# Nanobody design against a Novosphingobium magnesium transporter

The target is a magnesium transporter, possibly a single domain of it, from an unclassified Novosphingobium.

Target sequence: MTLEEANQTLRSGDGDIRPIIDWLHDEDATVLLPLLLDAETRTSVLYILSELPARRIPAPLRAAIREMMPGLDGPERLWAEEVLSDFCE

Starting nanobody, numbered sequentially: EVQLVESGGGTVQPGGSLRLSCEVSGTGYSIWKVGWDRQAPGKQRELVATILDNGIKNYADSVKGRFAISRDKDKNTVYLEMNNLKPEDTAVYYCDVKSRPRDSGRSFRSWGQGTQVTVSS

This is the structural model for those sequences.
């Protein structure tokens, strides 16, 4: 799978994210950074990250989520909190 | 408080179809994730399907192409249409909801009592 294929899935409005999760087992999840920064795909990326083990969420993504947290509300904030808290301990 | 009512389970022959429903009721909350888990005897609970508020879905590989999750926001109901059922689909199916009360910044997760699906040949 490529980043552009993942992008198309997340913009479809009814796509299945399981192939993206499977792809990230063998890929560095940092490749999703452009989609995390894009407001149209951000919520779906945050959900995808919440389904990964915390050890698979690279520091650049965690840092980006922490930096955007003050500006998030609603579902995006809840997903972001889930991602940052899943393996805090 | 959120209340969950699952229905639609039953016994069918292999190749049969069932439609599960999860009606979410209560006031003062927003729902942003609904899904179905299942647990077969002697096995761990596993994700079956999830639907987000924006329509994005997540299916387990074992059910992809056979099951379809959908949501009726007007009725606060989520459906799981199960087609081409196999004996390995036999399990208790649980509706799994993540929600946030309108007067709280915290989210919480709720499960229903479960509905039995049996596929026997």
């Amino acid at each position: 799978m490529t980043l552009e294929e993942a992008n198309q899935t997340l913009r479809s409005g009814d796509g299945d994210i399981r192939p993206i999760i499977d792809w990230l087992h063998d890929e560095d999840a940092t490749v999703l950074l452009p989609l995390l920064l894009d407001a149209e795909t951000r919520t779906s990326v945050l959900y995808i990250l919440s389904e990964l083990p915390a050890r698979r969420i690279p520091a650049p993504l965690r840092a980006a989520i922490r930096e955007m947290m003050p500006g998030l509300d609603g579902p995006e904030r809840l997903w972001a909190e889930e991602v940052l808290s899943d393996f805090c301990e | 408080e959120v209340q969950l009512v699952e229905s639609g389970g039953g016994t069918v022959q292999p190749g049969g179809s069932l439609r599960l429903s999860c009606e979410v009721s209560g006031t003062g909350y927003s729902i942003w994730k609904v899904g179905w888990d299942r647990q077969a005897p002697g096995k761990q609970r596993e994700l079956v399907a999830t639907i987000l508020d924006n329509g994005i879905k997540n299916y387990a590989d074992s059910v992809k192409g056979r099951f379809a999750i959908s949501r009726d926001k007007d009725k606060n109901t989520v459906y799981l249409e199960m087609n081409n059922l196999k004996p390995e689909d036999t399990a208790v199916y649980y509706c799994d909801v993540k929600s946030r009360p309108r007067d709280s910044g915290r989210s919480f997760r709720s499960w229903g009592q479960g509905t039995q699906v049996t596929v026997s040949s």

All structures and binding outcomes here are computed, not measured.

## 1. N58→Y, R100→E

Binder N58 (CDR2) and R100 (CDR3) have no assignable contacts, since the starting design cannot be placed reliably on the target. The changes are predicted to weaken binding. Placement remains uncertain, so contacts cannot explain why. The starting design stays the parent.

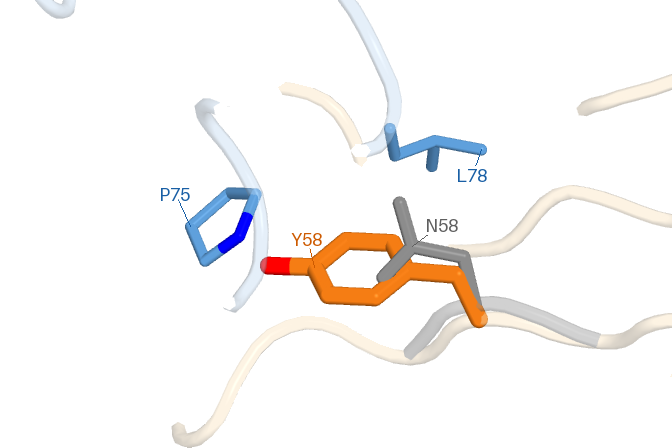
Overlay of N58→Y near target P75 and L78, with the old side chain gray, the new one orange and target residues blue. Throughout, dashed lines are the polar contacts of just the one model drawn; the description keeps to bonds found in a majority of the models.

## 2. W32→Y, Y59→R

Binder W32 (CDR1) and Y59 (CDR2) likewise lack defined partners. Predicted binding is greatly improved, and this variant becomes the parent. Y32 rests against target G74, P75 and L78. R59 makes backbone hydrogen bonds with target D16 and R18, plus a salt bridge to D16. Anchoring two separate patches may settle the orientation, though neither change is tested alone.

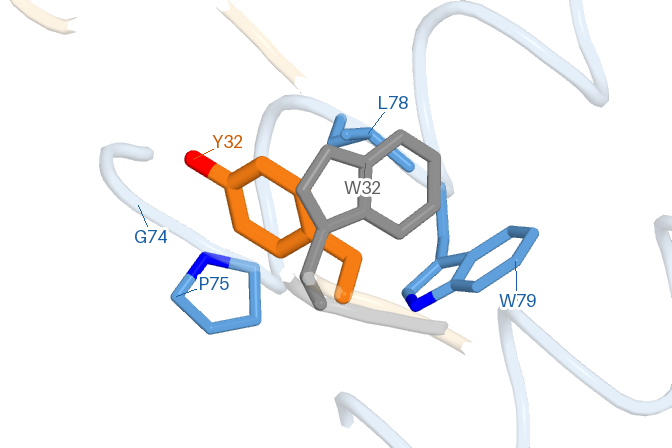
W32→Y beside target G74, P75, L78 and W79.

## 3. K33→I, R100→K

K33 (CDR1) touches target Y47 and W79 and pairs with E51, while binder R100 touches target L78 and pairs with E81. The variant is predicted to bind worse and is dropped. I33 keeps the aromatic contacts, but K100 has no steady partner. Losing both salt bridges and several neighboring contacts probably contributes.

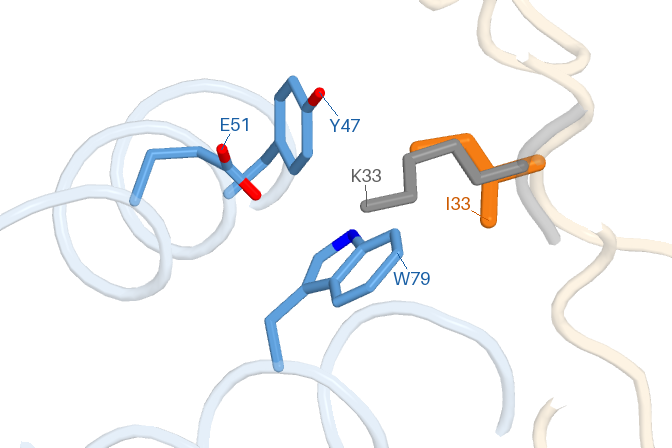
K33→I with target Y47, E51 and W79.

## 4. N54→T, I56→L, N58→F

In CDR2, N54 hydrogen-bonds to target S44, and I56 lies against target L10 and G15. N58 touches target I17 and Y47 and hydrogen-bonds to R18. The modelled interface deteriorates, so the parent stays. The binder shifts, bringing T54 to target P75 and L56 to target T43, while F58 retains only the packing. The lost hydrogen bonds may have helped align the loop.

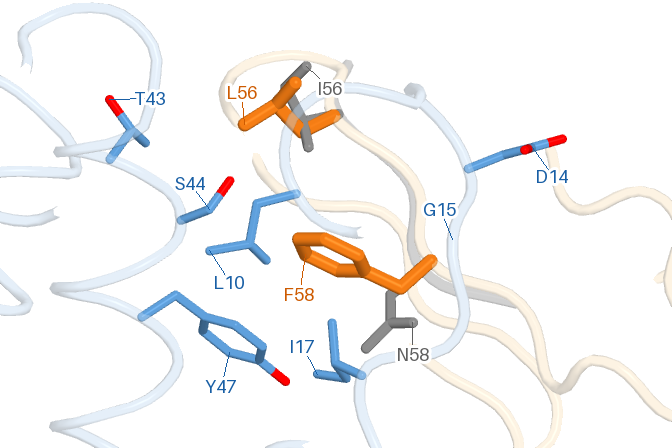
Overlay of N58→F and I56→L among target L10, I17, T43 and Y47.

## 5. R59→Y, R100→E, S104→T

R59 and R100 form salt bridges to target D16 and E81, respectively; S104 (CDR3) has no lasting contact. These changes are predicted to destabilize the complex severely and are discarded. No reliable placement remains, plausibly because two attractions to acidic target residues disappear together.

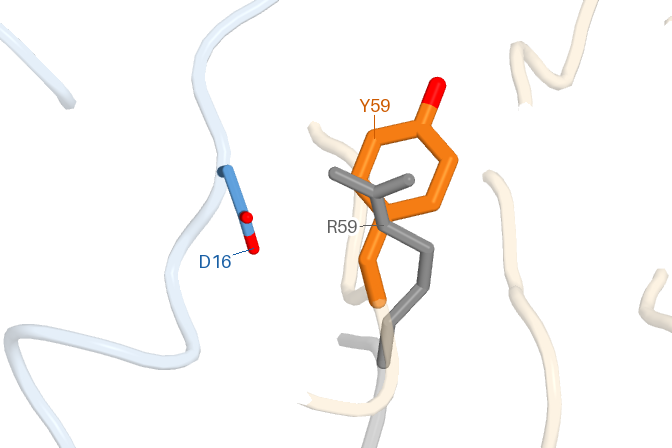
R59→Y next to target D16.

## 6. L52→M, G55→K, I56→V

Within CDR2, L52 lies on target Y47 and W79, G55 grazes target G13 to G15, and I56 meets target L10 and G15. Predicted binding is sharply reduced, and the parent is kept. The binding geometry becomes uncertain. Lysine may crowd the target loop, while methionine and the shorter valine may fit less snugly.

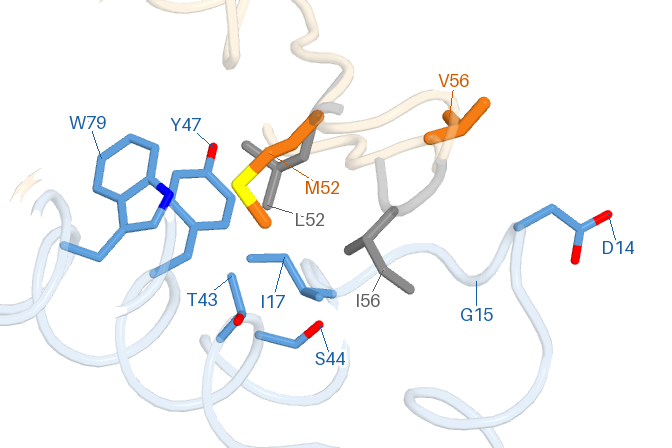
I56→V and L52→M overlaid near target G15, I17, Y47 and W79.

## 7. Y32→F, K33→Y, N58→K

Y32 contacts target G74, P75 and L78; K33 contacts target Y47, W79 and E51; N58 contacts target I17, Y47 and R18. This combination is predicted to bind far worse and is set aside. New contacts cannot be assigned. Possible causes include losing the salt bridge to target E51 and placing a positive charge near target R18.

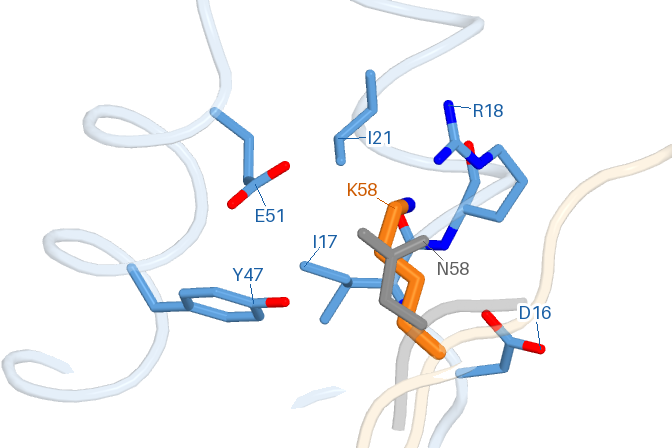
N58→K overlaid beside target I17, R18, Y47 and E51.

## 8. L52→W, I56→H, R59→Q

L52 sits against target Y47 and W79, I56 meets target L10 and G15, and R59 bonds with target D16 and R18. The modelled interface deteriorates badly, leaving the parent in place. The variant has no dependable orientation. Tryptophan's bulk, histidine's polarity and glutamine's lack of charge could each contribute.

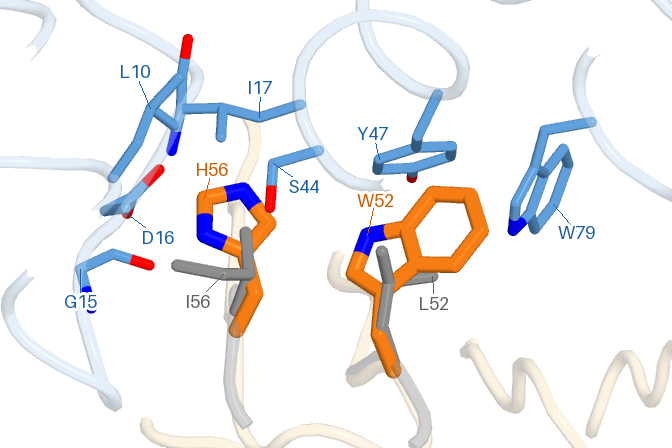
Overlay of I56→H and L52→W with target L10, G15, Y47 and W79.

## 9. G55→L, R59→S, R100→S

G55 skims target G13 to G15, while the two arginines pair with target D16 and E81. The changes are predicted to weaken binding greatly and are not kept. No clear bound arrangement emerges. Serine cannot replace either salt bridge, and leucine may need more room than the target loop allows.

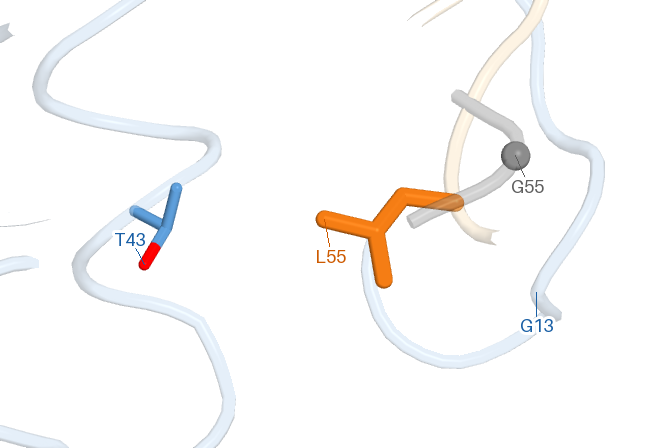
G55→L overlaid near target G13 and T43.

## 10. N54→S, G105→F

N54 hydrogen-bonds to target S44, and G105 (CDR3) just brushes target E81. Predicted binding is much reduced, so the parent stands. The variant cannot be positioned reliably. Serine may be too short for the hydrogen bond, or replacing the flexible glycine may distort CDR3.

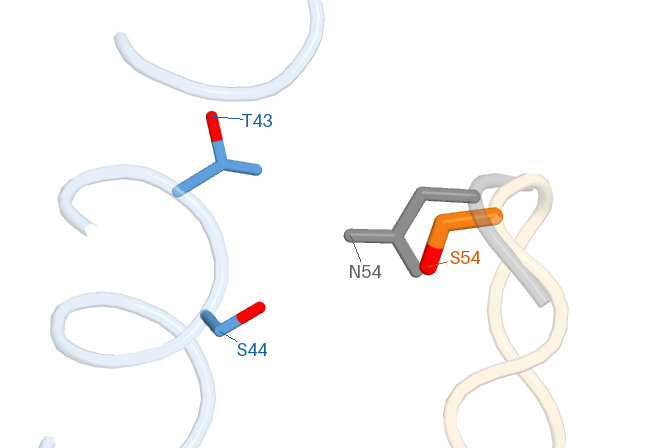
N54→S beside target T43 and S44.

## 11. I31→V, K98→L, R109→E

K98 (CDR3) touches target W79 and pairs with E82; I31 (CDR1) and R109 (CDR3) have no persistent partners. The changes are predicted to stabilize the complex, and all three enter the parent. L98 meets target L78, while V31 and E109 still make no steady contact. Binder K33 loses target E51 and W79. Nonpolar packing at binder position 98 may outweigh the lost salt bridges, although the other two changes could act indirectly.

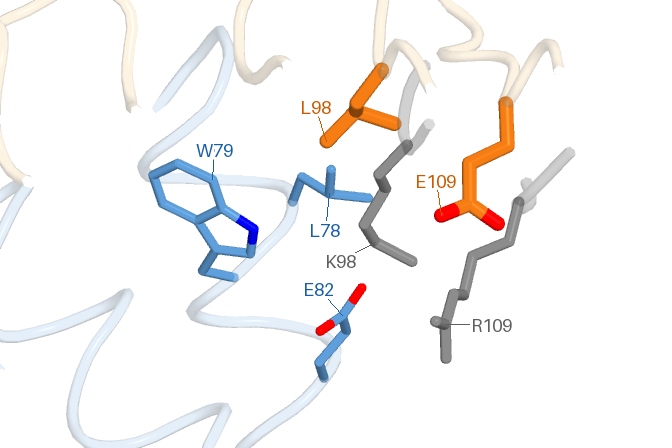
K98→L and R109→E with target L78, W79 and E82.

## 12. Y32→Q, L98→I

In this parent, Y32 covers target G74 and P75, and L98 touches target L78. The variant is predicted to bind worse and is dropped. Q32 keeps only target P75, and I98 still reaches target L78. Despite contacts gained elsewhere, glutamine may be a poor substitute for a flat ring, or isoleucine's branching may fit less well.

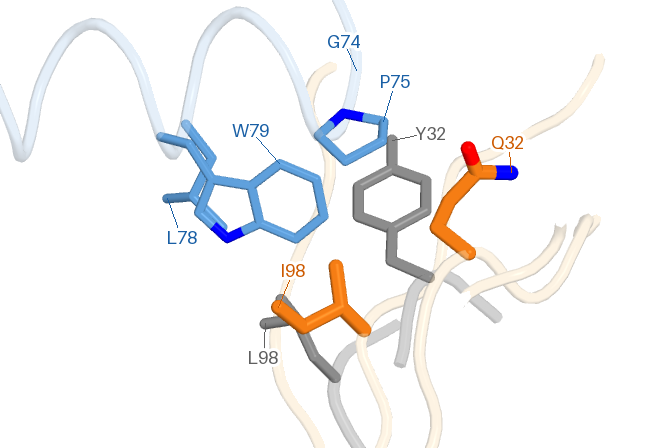
Y32→Q and L98→I near target G74, P75, L78 and W79.

## 13. N58→L, R100→E

N58 touches target I17 and hydrogen-bonds to R18, while binder R100 now lacks a steady partner. The modelled interface improves, and both changes are carried forward. L58 nestles among target I17, R18, I21, Y47 and E51, whereas E100 only grazes target G74. Broader nonpolar packing is the likelier cause, though it is not isolated. R100→E also appears in trials 1 and 5, so it brings no consistent advantage.

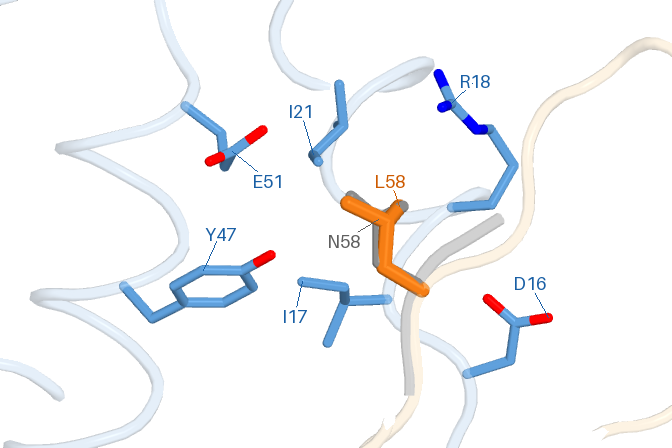
N58→L among target I17, R18, I21, Y47 and E51.

## 14. Y32→F, G55→Y, I56→H

Y32 rests on target G74, P75 and L78, G55 skirts target G13 to G15, and I56 contacts target L10 and G15. The changes are predicted to destabilize the complex greatly, and the parent is retained. Placement is unresolved. As in trials 6 and 9, a large side chain replaces binder G55, suggesting crowding, though the accompanying changes may also matter.

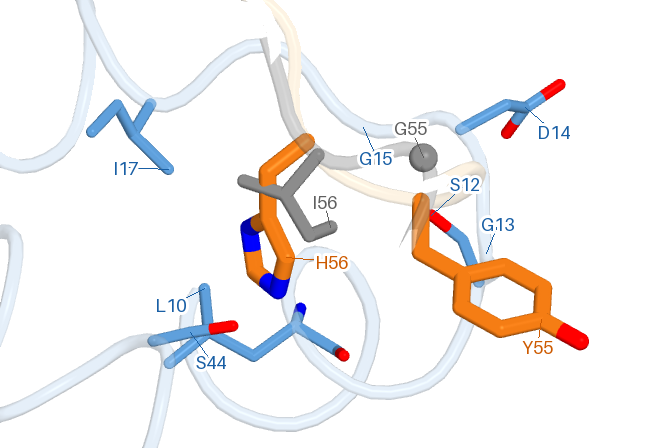
I56→H and G55→Y overlaid near target L10, G13, D14 and G15.

## 15. L52→S, R59→Y, G105→L

L52 contacts target Y47 and W79, R59 bonds with target D16 and R18, and G105 has no stable partner. Predicted binding is steeply reduced, and nothing is carried forward. The variant has no trustworthy bound structure. Serine probably gives up packing against the aromatic rings, and tyrosine cannot supply the salt bridge.

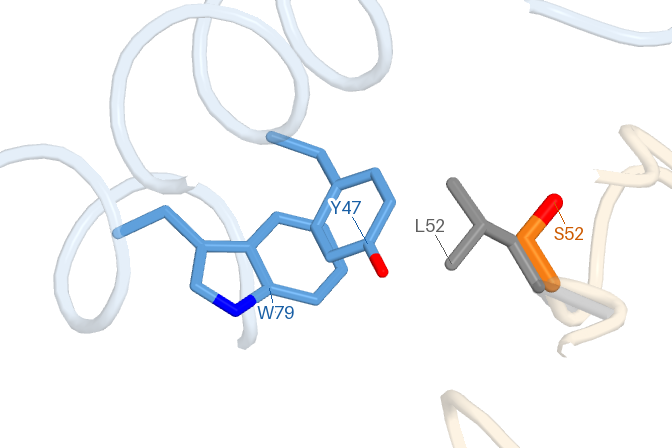
Overlay of L52→S with target Y47 and W79.

## 16. I56→Y, S107→L

I56 touches target L10 and G15, and S107 (CDR3) touches target L78. This variant is predicted to bind much worse, so the parent stays. Its contacts cannot be defined. Both replacements are larger and may overfill their spaces.

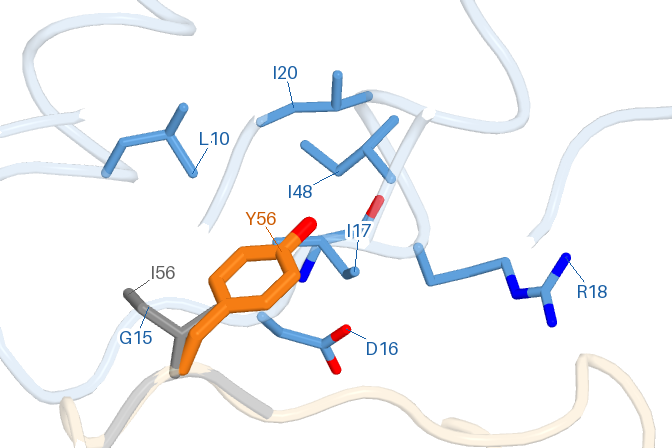
I56→Y overlaid among target L10, G15, I17, I20 and I48.

## 17. L58→D, R59→Y

L58 contacts target I17, R18, I21, Y47 and E51, while R59 bonds with target D16 and R18. The pair is predicted to weaken binding and is not adopted. D58 touches target I17 and gains a salt bridge to R18, but lies near the negatively charged D16. Y59 merely rests against target D16. The new ion pair apparently cannot offset the repulsion and lost interactions.

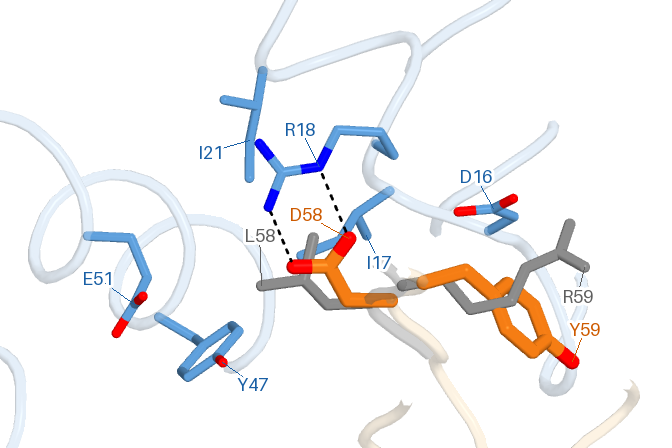
L58→D and R59→Y with target D16, I17, R18 and Y47.

## Final design and interface preferences

The best design comes from trial 13 and carries I31→V, W32→Y, N58→L, Y59→R, K98→L, R100→E and R109→E. It is predicted to bind far better than the start, with moderate confidence in the modelled interface.

Final sequence: EVQLVESGGGTVQPGGSLRLSCEVSGTGYSVYKVGWDRQAPGKQRELVATILDNGIKLRADSVKGRFAISRDKDKNTVYLEMNNLKPEDTAVYYCDVLSEPRDSGRSFESWGQGTQVTVSS

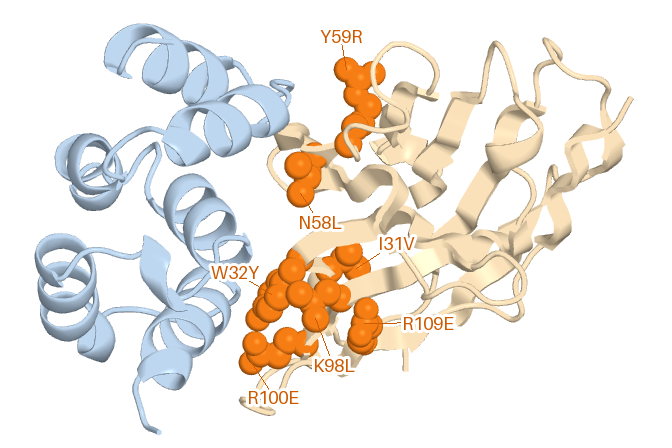
The final complex, with the target pale blue, the binder pale orange and side chains that differ from the start as orange spheres.

Because changes always come in groups, preferences at single positions are inferences. The predictions favor a CDR2 that lies along the target loop around G15, held by backbone hydrogen bonds from binder K57 and by an arginine at 59 paired with target D16. They favor medium-sized aliphatic side chains nearby: L52 on target Y47 and W79, I56 on target L10 and G15, and L58 among target I17, I21 and Y47. Binder N54 adds a hydrogen bond to target S44.

On the target patch from G74 to W79, the predictions favor tyrosine at binder position 32, leucine at 98 and possibly a small residue at 107. They argue against bulk at binder position 55, rings at 56, charge at 58 and giving up the arginine at 59.